Target, a rhodanese-like protein from the Bacteroidota/Chlorobiota group: MDITEIRTPKRSKNHMIPNKIGTEPDLVEVDTTWCSIQPMQVAQGVLTVGELEVHHHQKKDLPVIDVRKPDTTGAVSISGSKYIPYDELVERMDELDENNPTIFFCNGPQCPQSSIAIKNLLSAGYPANKILYYRGGMHDWITLGLPVQGSLQGK

Starting binder, a 90-residue minibinder: QINFSYKIRTVTFNGKEREGIVTFNEDGTVSARFFDEDKKQYIAFKVNQPVEPDVPYEASVAISDKDGDFLELISGTVTVDADGNVTLDV

This is the structural model for those sequences.
């Protein structure tokens, strides 16, 4: 019996500015917070995409869905994304377009919400080849300095 | 577990070496940030798959101005050597 150990790293208040660790000139500290590392591929037939694919996806006016639970004050998301919480997604499947691919994301590689959302869609019969998993999520998007919006969209 | 992900390494870009901040993530992916003194721009990249030494990978490359404002996102090729030093070609 093997249970993957859940890691919970510390999160730095200023993650863009590394901190030296004592007298270790080649090593700096940045805190991260996560639940569990999500797999590179969530399910068979579901492609995992990066920031370039998200960017090109948006240039084609194709949908990008933020599946995080809502924060009604000052939440930050990918610019142009639509908000549909992961635990409402199956009930709101009629808001999705099965004729075109859709990107789903959450906080990042340690965030299970988009993995759960994708598995729930598949169990409900949504076509796997219409699902794209942006695993890097908000963590990587912000770390790269990419465009964000300061309000939730949808719901 | 150790709660850090940044190392200071040499980043070779446009034939020039400089120091950059390289993050070796627990899932084997790599990201980095450095400054391009010629154009006065910040360059950041992410390799979105586990990295093996001396193997070239496609990376998402974000370019920002000197004030940190986003300019463009392009494709690049990243190679990480066995010591964690990076070469980026765009």
């Amino acid at each position: 019996m093997d249970i993957t150990e859940i890691r919970t790293p510390k999160r730095s208040k200023n993650h863009m500015i590394p901190n030296k660790i004592g007298t270790e000139p080649d090593l700096v500290e940045v805190d991260t917070t996560w639940c569990s590392i999500q797999p590179m591929q969530v399910a068979q037939g579901v492609l995992t995409v990066g920031e370039l694919e998200v960017h090109h996806h948006q240039k084609k006016d194709l949908p990008v869905i933020d599946v995080r639970k809502p924060d009604t004050t000052g939440a930050v998301s990918i610019s142009g994304s639509k908000y549909i919480p992961y635990d409402e997604l199956v009930e709101r499947m009629d808001e999705l377009d099965e004729n075109n691919p859709t990107i789903f994301f959450c906080n990042g590689p340690q965030c299970p919400q988009s993995s759960i959302a994708i598995k729930n869609l598949l169990s409900a019969g949504y076509p796997a080849n219409k699902i794209l998993y942006y695993r890097g999520g908000m963590h990587d998007w912000i770390t790269l300095g990419l465009p964000v919006q300061g309000s939730l969209q949808g719901k | 577990q150790i709660n850090f992900s940044y190392k200071i390494r040499t980043v070779t870009f446009n034939g020039k070496e400089r120091e950059g901040i390289v993050t070796f993530n627990e899932d084997g992916t790599v990201s980095a940030r450095f400054f391009d003194e010629d154009k006065k721009q910040y360059i950041a990249f992410k390799v979105n798959q586990p990295v093996e030494p001396d193997v070239p990978y496609e990376a998402s490359v974000a370019i920002s101005d000197k004030d940190g404002d986003f300019l463009e996102l392009i494709s690049g090729t990243v190679t990480v050597d066995a010591d964690g030093n990076v070469t980026l070609d765009v």

The site comprised helical target residues, including Glu51, Leu52, His55, Asp140 and Leu144, and loop residues such as Met40, Arg135, Leu146 and Pro147. The binder met it with β-strands and loops. All structures and effects on binding were computed, and none was measured. Each candidate carried mutations in the binder and was compared with the baseline, the best design up to that point.

## Candidate 1

For p.Ser60Leu/p.Ile74Met, the predicted effect on binding was strongly unfavorable. Binder Ser60, in strand 5, had hydrogen-bonded to target Glu51 and the backbone of Leu52, while Ile74 only grazed Leu52. The variant could not be placed reliably on the target. Leucine may have been too bulky for so close an approach, although the two mutations were not separated.

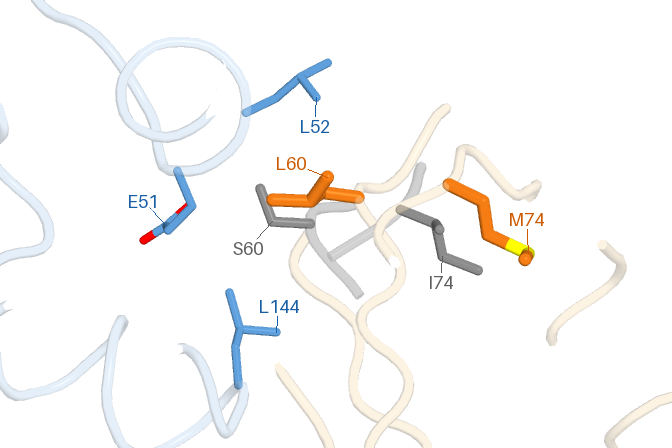
Mutations p.Ser60Leu/p.Ile74Met near target Glu51, Leu52 and Leu144, with old side chains gray, new ones orange and target residues blue. In every panel, a dashed line is a polar contact in that particular model; the discussion ignores those that don't recur across predictions.

## Candidate 2

In predicted binding, the p.Ile8Glu/p.Asp27Asn variant fell far below the baseline. Binder Asp27, in a loop, had rested against target Met40 and formed a salt bridge with Arg135; Ile8 had no lasting target contact. No dependable binding mode emerged. Asparagine preserves the shape of aspartate without its charge, so loss of the bridge was a plausible cause, though glutamate might also have disturbed strand 1.

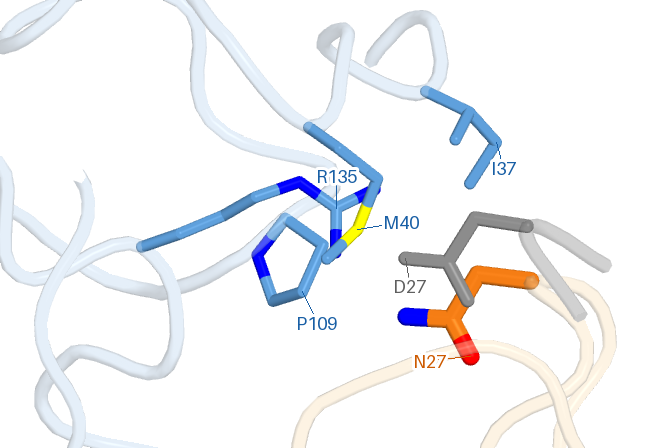
Mutation p.Asp27Asn with target Ile37, Met40, Pro109 and Arg135.

## Candidate 3

Relative to the baseline, p.Asn3Ser/p.Ile74Val produced looser modelled binding. Binder Asn3 had touched target Lys10, whereas Ser3 made no consistent contact. Val74, like the isoleucine before it, only brushed target Leu52. The lost loop contact may have mattered, but both side chains were shortened together.

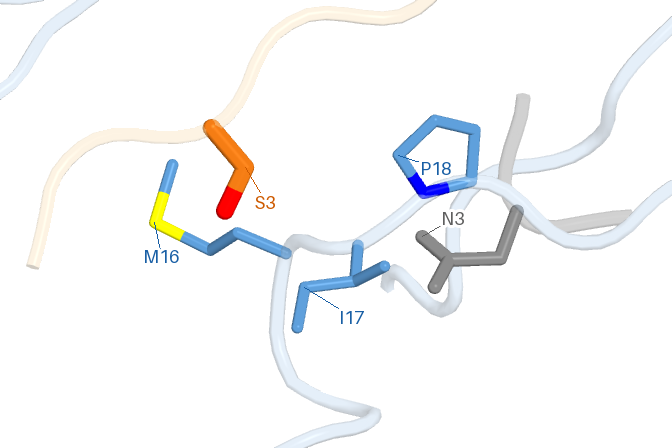
Mutation p.Asn3Ser near target Met16, Ile17 and Pro18, with the old binder superposed on the new pose.

## Candidate 4

When the binder took on p.Thr29Ser/p.Phe45Tyr, the predicted result was a large loss of binding. Binder Thr29 in strand 3 and Phe45 in strand 4 had made only marginal contact with target Met40 and Leu144, respectively. The variant's position on the target was uncertain, and such faint contacts did not explain the result.

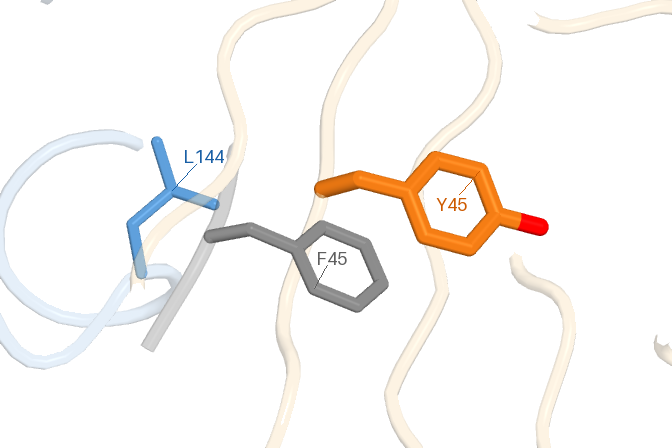
Mutation p.Phe45Tyr beside target Leu144.

## Candidate 5

Binding was computed for p.Asp27Ser/p.Ala62Phe, and the result was a large loss relative to the baseline. The model found no reliable arrangement of the complex. Serine removed the charge with which binder Asp27 had paired with target Arg135, while phenylalanine put a ring where the methyl group of binder Ala62 had met target Leu144. Either lost charge or crowding could have been responsible.

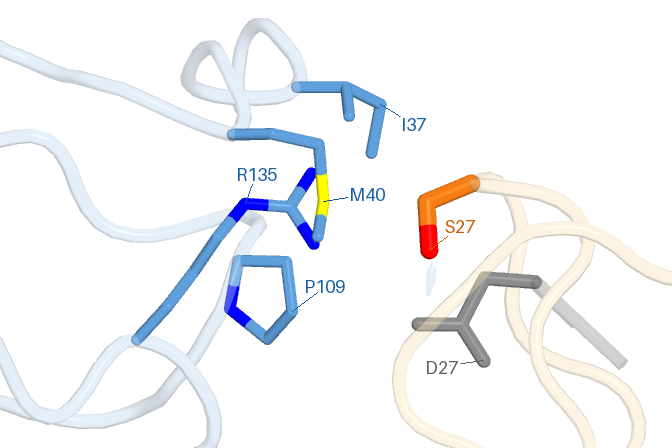
Mutation p.Asp27Ser with target Ile37, Met40, Pro109 and Arg135.

## Candidate 6

Given p.Ala59Phe/p.Ser60His, the binder was expected to bind the target far worse. Binder Ala59 had lain at the fringe of target Leu52, and Ser60 directly against Glu51 and Leu52. With rings at both of these strand 5 positions, the binder had no well-defined placement. As with leucine at position 60, excess bulk was a reasonable inference.

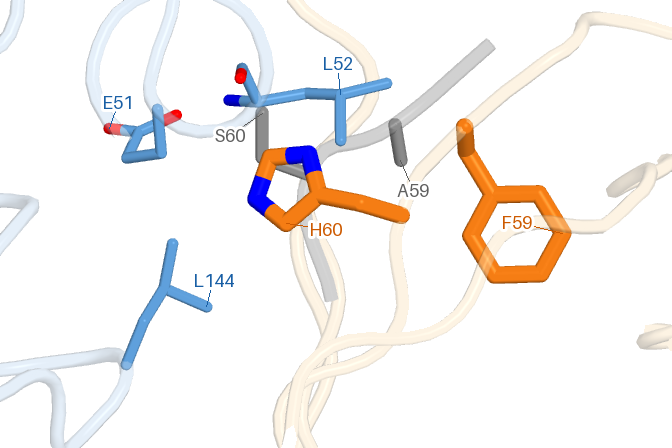
Mutations p.Ala59Phe/p.Ser60His with target Glu51, Leu52 and Leu144.

## Candidate 7

For p.Ala44Val/p.Phe45Leu, the computed effect on binding was strongly unfavorable. Binder Ala44 had sat against target Leu144, which Phe45 scarcely reached. The variant yielded no trustworthy complex. Valine branches close to the backbone and may have held strand 4 away from that leucine, but this pair alone could not assign the loss.

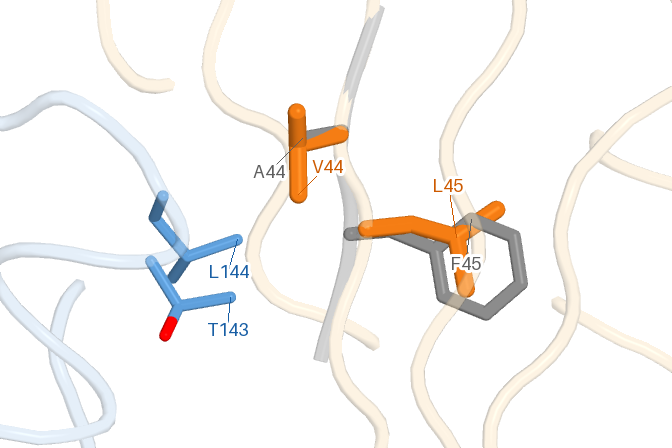
Mutations p.Ala44Val/p.Phe45Leu near target Thr143 and Leu144, with the variant superposed on the earlier design's pose.

## Candidate 8

The p.Asn3Asp/p.Phe70Asp variant greatly underperformed the baseline in modelled binding. Binder Phe70 had covered target Leu146 and Pro147, and Asn3 had touched Lys10; neither aspartate held a contact. The binder shifted, and its Ser60 no longer lay against target Leu52. A short, charged side chain was probably a poor substitute for a ring on this nonpolar patch.

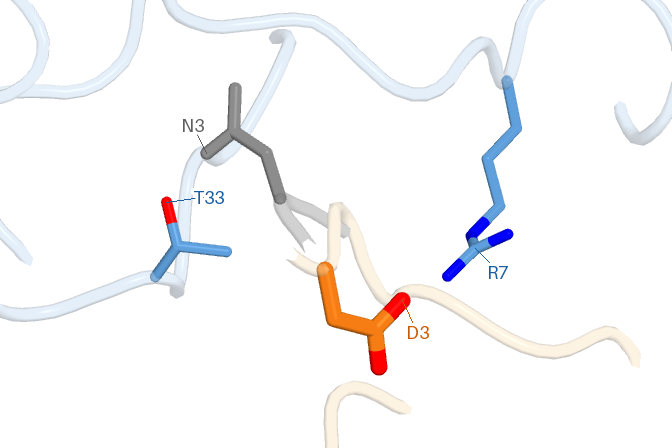
Mutation p.Asn3Asp near target Arg7 and Thr33, with the old binder superposed on the new pose.

## Candidate 9

Compared with the baseline, p.Arg9Lys/p.Lys46Arg gave much looser predicted binding. Binder position 9 had no stable target contact with either residue. Arg46, in strand 4, kept the lysine's salt bridge to target Asp140 and its packing against Asp140 and Leu144, and it added a bridge to Glu51. The binder moved, however, suggesting that the larger guanidinium group was accommodated at the expense of overall fit.

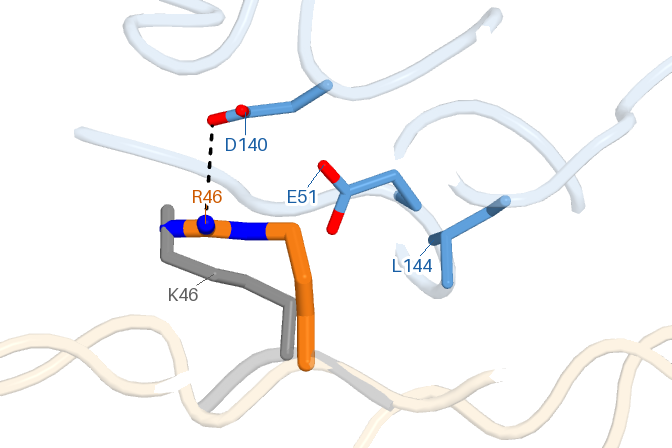
Mutation p.Lys46Arg with target Glu51, Asp140 and Leu144.

## Candidate 10

When the binder took on p.Glu19Thr/p.Ile21Glu, the predicted result was an improvement in binding. Both positions lay in strand 2, and neither engaged the target consistently before or after, so the contacts offered no explanation. Both mutations were carried into the new baseline.

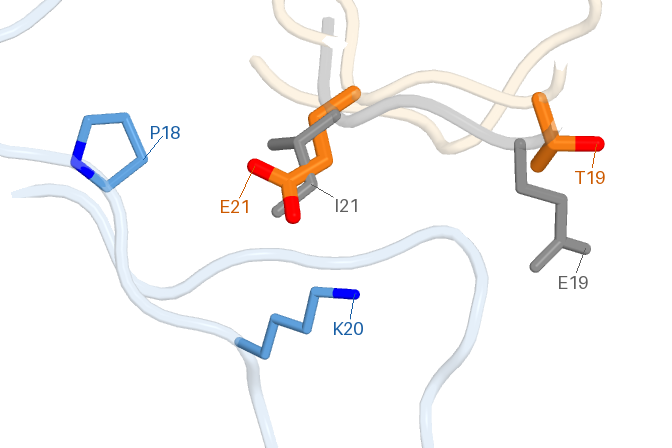
Mutations p.Glu19Thr/p.Ile21Glu near target Pro18 and Lys20.

## Candidate 11

Binding was modelled for p.Ala62Val/p.Leu73Phe, and the result was a large loss against the baseline. Binder Phe73 retained the leucine's contacts with target Glu51, Leu52, His55 and Leu146, but Val62 met Leu146 instead of Leu144. The binder was displaced: its Arg33 reached target Asp26, while its Ser60 lost the hydrogen bond to Glu51 and the packing against Leu52, and its Tyr6 left target Val28. Added volume at one or both positions probably upset a close fit.

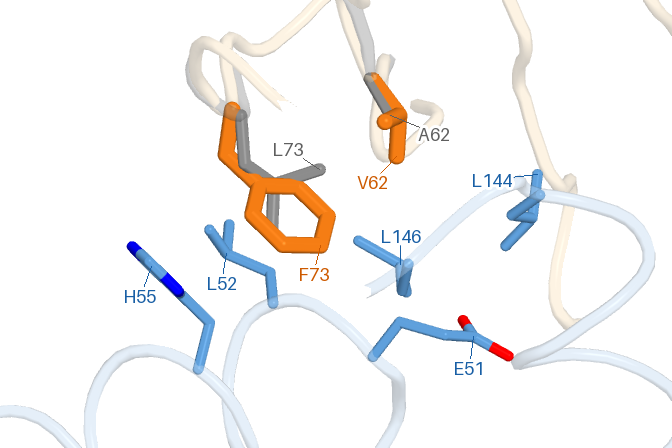
Mutations p.Ala62Val/p.Leu73Phe with target Glu51, Leu52, His55, Leu144 and Leu146, the old binder superposed on the new pose.

## Candidate 12

Given p.Glu26Lys/p.Val78Ala, the binder was expected to bind the target better. In this baseline, binder Glu26 had leaned on target Trp34. Lys26 hydrogen-bonded to the Trp34 backbone and lay along Ile37, as suits a long aliphatic chain ending in a donor group. Position 78 stayed clear of the target. Elsewhere, binder Phe4 gained target Arg7 and binder Tyr6 lost target Val28. The lysine was the more visible contributor, though it was not tested alone, and both mutations joined the baseline.

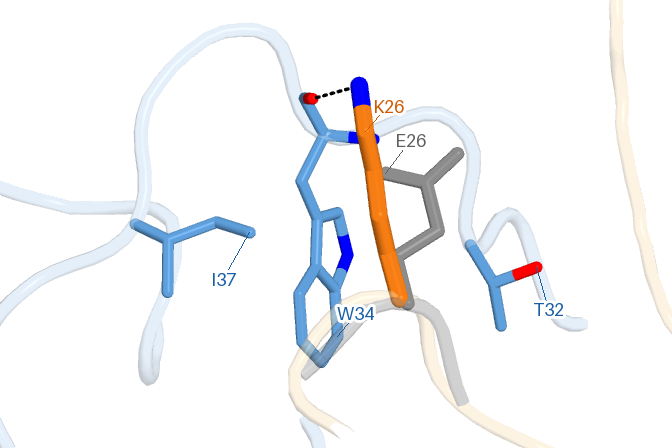
Mutation p.Glu26Lys with target Thr32, Trp34 and Ile37, the old binder superposed on the new pose.

## Candidate 13

For p.Phe45Leu/p.Ser60Ala, the predicted effect on binding was favorable. Binder Ala60 gave up the serine's hydrogen bond and packing with target Glu51 but stayed against Leu52, while Leu45 remained marginal to Leu144. Binder Lys26 lost its hydrogen bond to target Trp34, and binder Tyr42 its contact with target Asp26. Small size therefore seemed to matter more than a hydroxyl at position 60. The tolerance of Leu45 here also pointed to Val44 as the likelier problem in candidate 7. Both mutations were retained.

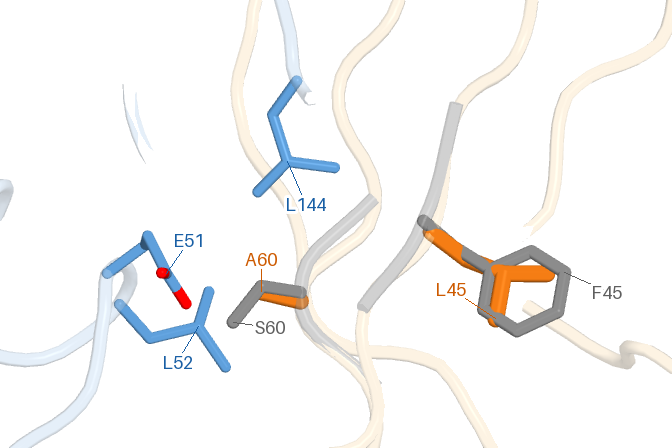
Mutations p.Phe45Leu/p.Ser60Ala with target Glu51, Leu52 and Leu144.

## Candidate 14

Predicted binding of the p.Tyr6Glu/p.Gly68Arg variant roughly paralleled the baseline. Binder Tyr6 had lain against target Glu5 and Arg7, whereas Glu6 only skimmed Pro9. Arg68 lost the glycine's faint contact with target Asp26, and the binder shifted. These loop contacts appeared to contribute little, and the baseline was kept.

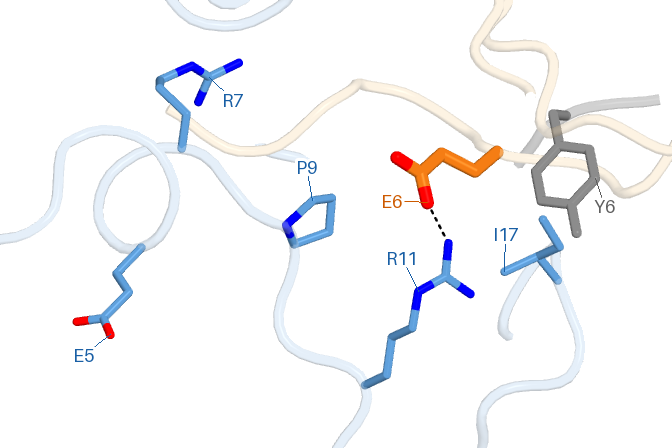
Mutation p.Tyr6Glu with target Glu5, Arg7, Pro9, Arg11 and Ile17.

## Candidate 15

Against the baseline, p.Tyr6Asn/p.Ser75Trp produced about equivalent computed binding. Binder Asn6 lost the tyrosine's contacts, while Trp75 in strand 6 extended the serine's contact with target Leu52 to Glu53. Binder Ser5 gained a hydrogen bond to target Thr32, and binder Lys26 re-engaged Trp34. Binder Glu58 and Ala60 left target Leu52, with Glu58 also escaping the like charge of Glu53. Gains and losses may have cancelled, and neither mutation was adopted.

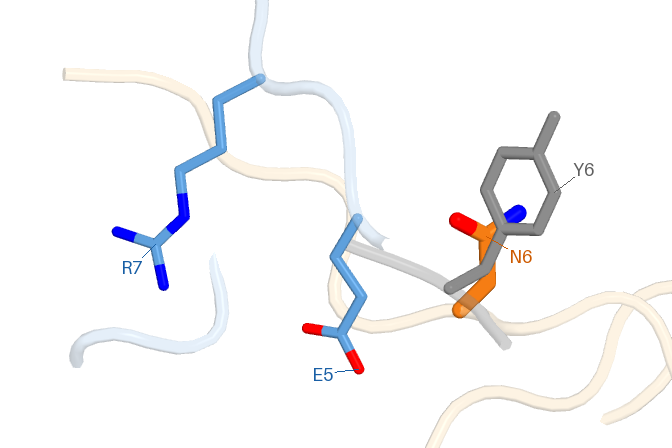
Mutation p.Tyr6Asn with target Glu5 and Arg7.

## Candidate 16

When the binder took on p.Asp27Phe/p.Lys46Phe, the modelled result was a large loss of binding. Binder Phe27 touched target Ile37 and Pro109, and Phe46 touched Glu51, Asp140 and Leu144, but the salt bridges to Arg135 and Asp140 were gone. The binder moved, losing the hydrogen bond from its Asn48 to target Glu51 and the contact of its Pro50 with Met40. Nonpolar packing apparently could not replace charge pairing.

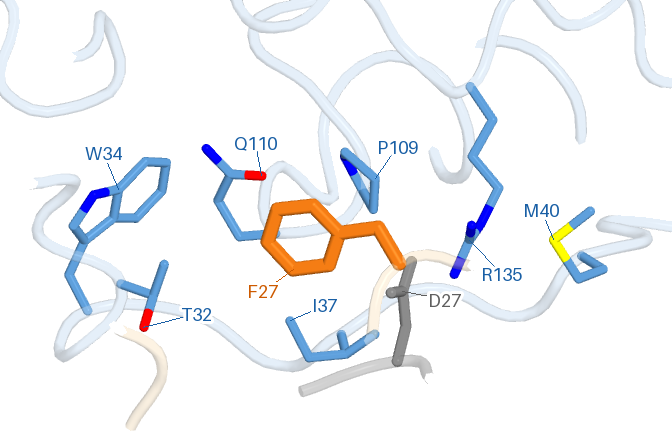
Mutation p.Asp27Phe with target Trp34, Ile37, Met40, Pro109 and Arg135.

## Candidate 17

Binding was predicted for p.Ile8Glu/p.Ala60Ile, and the result was a large loss relative to the baseline. Binder Ile60 met target Gly50 and Glu51 rather than Leu52, and Glu8 lost the isoleucine's slight contact with target Thr4 and Glu5. As the binder shifted, its Glu58 and Ser75 also left Leu52, although its Phe70 reached His55. This again suggested crowding at position 60, with the caveat that Glu8 had also been present in candidate 2.

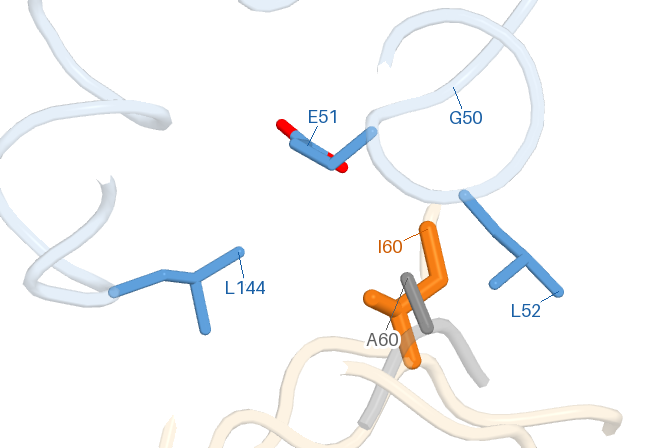
Mutation p.Ala60Ile with target Gly50, Glu51, Leu52 and Leu144.

## Candidate 18

Given p.Asp27Asn/p.Phe70Leu, the binder was expected to bind the target far worse. Binder Asp27 had contacted target Ile37 and paired with Arg135, and Phe70 had spanned Leu146 and Pro147. The variant could not be positioned with certainty. Removing the charge, shrinking the nonpolar surface, or both could have accounted for this.

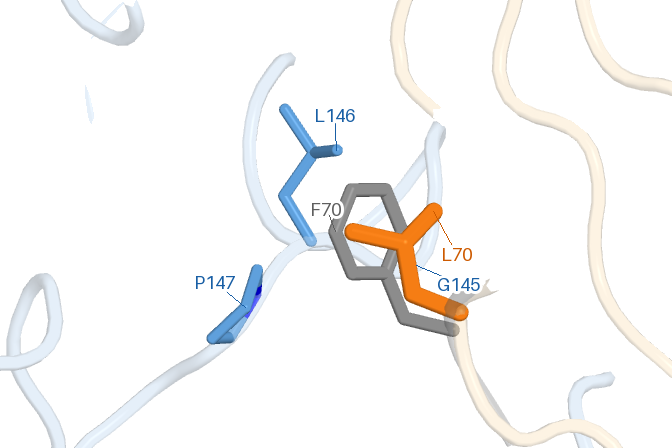
Mutation p.Phe70Leu near target Gly145, Leu146 and Pro147, with the variant superposed on the earlier design's pose.

## Final design and preferences of the site

The best design was candidate 13, carrying p.Glu19Thr/p.Ile21Glu/p.Glu26Lys/p.Phe45Leu/p.Ser60Ala/p.Val78Ala. Its interface was modelled with confidence, and its predicted binding far exceeded that of the starting binder.

Final sequence: QINFSYKIRTVTFNGKERTGEVTFNKDGTVSARFFDEDKKQYIALKVNQPVEPDVPYEAAVAISDKDGDFLELISGTATVDADGNVTLDV

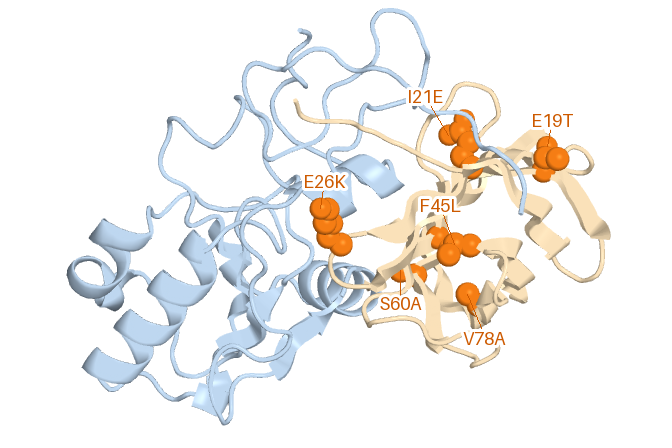
The final complex, with the target pale blue, the binder pale orange and side chains that differ from the start as orange spheres.

Because mutations came in pairs, preferences at single positions remained inferences. The predictions favored small side chains where the binder's strands met the target's helices: Ala60 against target Leu52, and Ala44 and Ala62 against Leu144. Beside them, they favored binder Leu73 among target Glu51, Leu52, His55 and Leu146, and the aromatic ring of binder Phe70 over Leu146 and Pro147.

They also favored keeping the salt bridges from binder Asp27 to target Arg135 and from binder Lys46 to target Asp140; even arginine at position 46 came with a predicted loss. The hydrogen bond from binder Asn48 to target Glu51 and the contact of binder Pro50 with target Met40 persisted from the start, though neither position was varied. Binder position 6 tolerated polar replacements.

On these predictions, the changes to avoid were added bulk at binder positions 44, 60, 62 and 73, loss of charge at 27 or 46, and removal of the ring at 70, even when the replacement touched more of the target.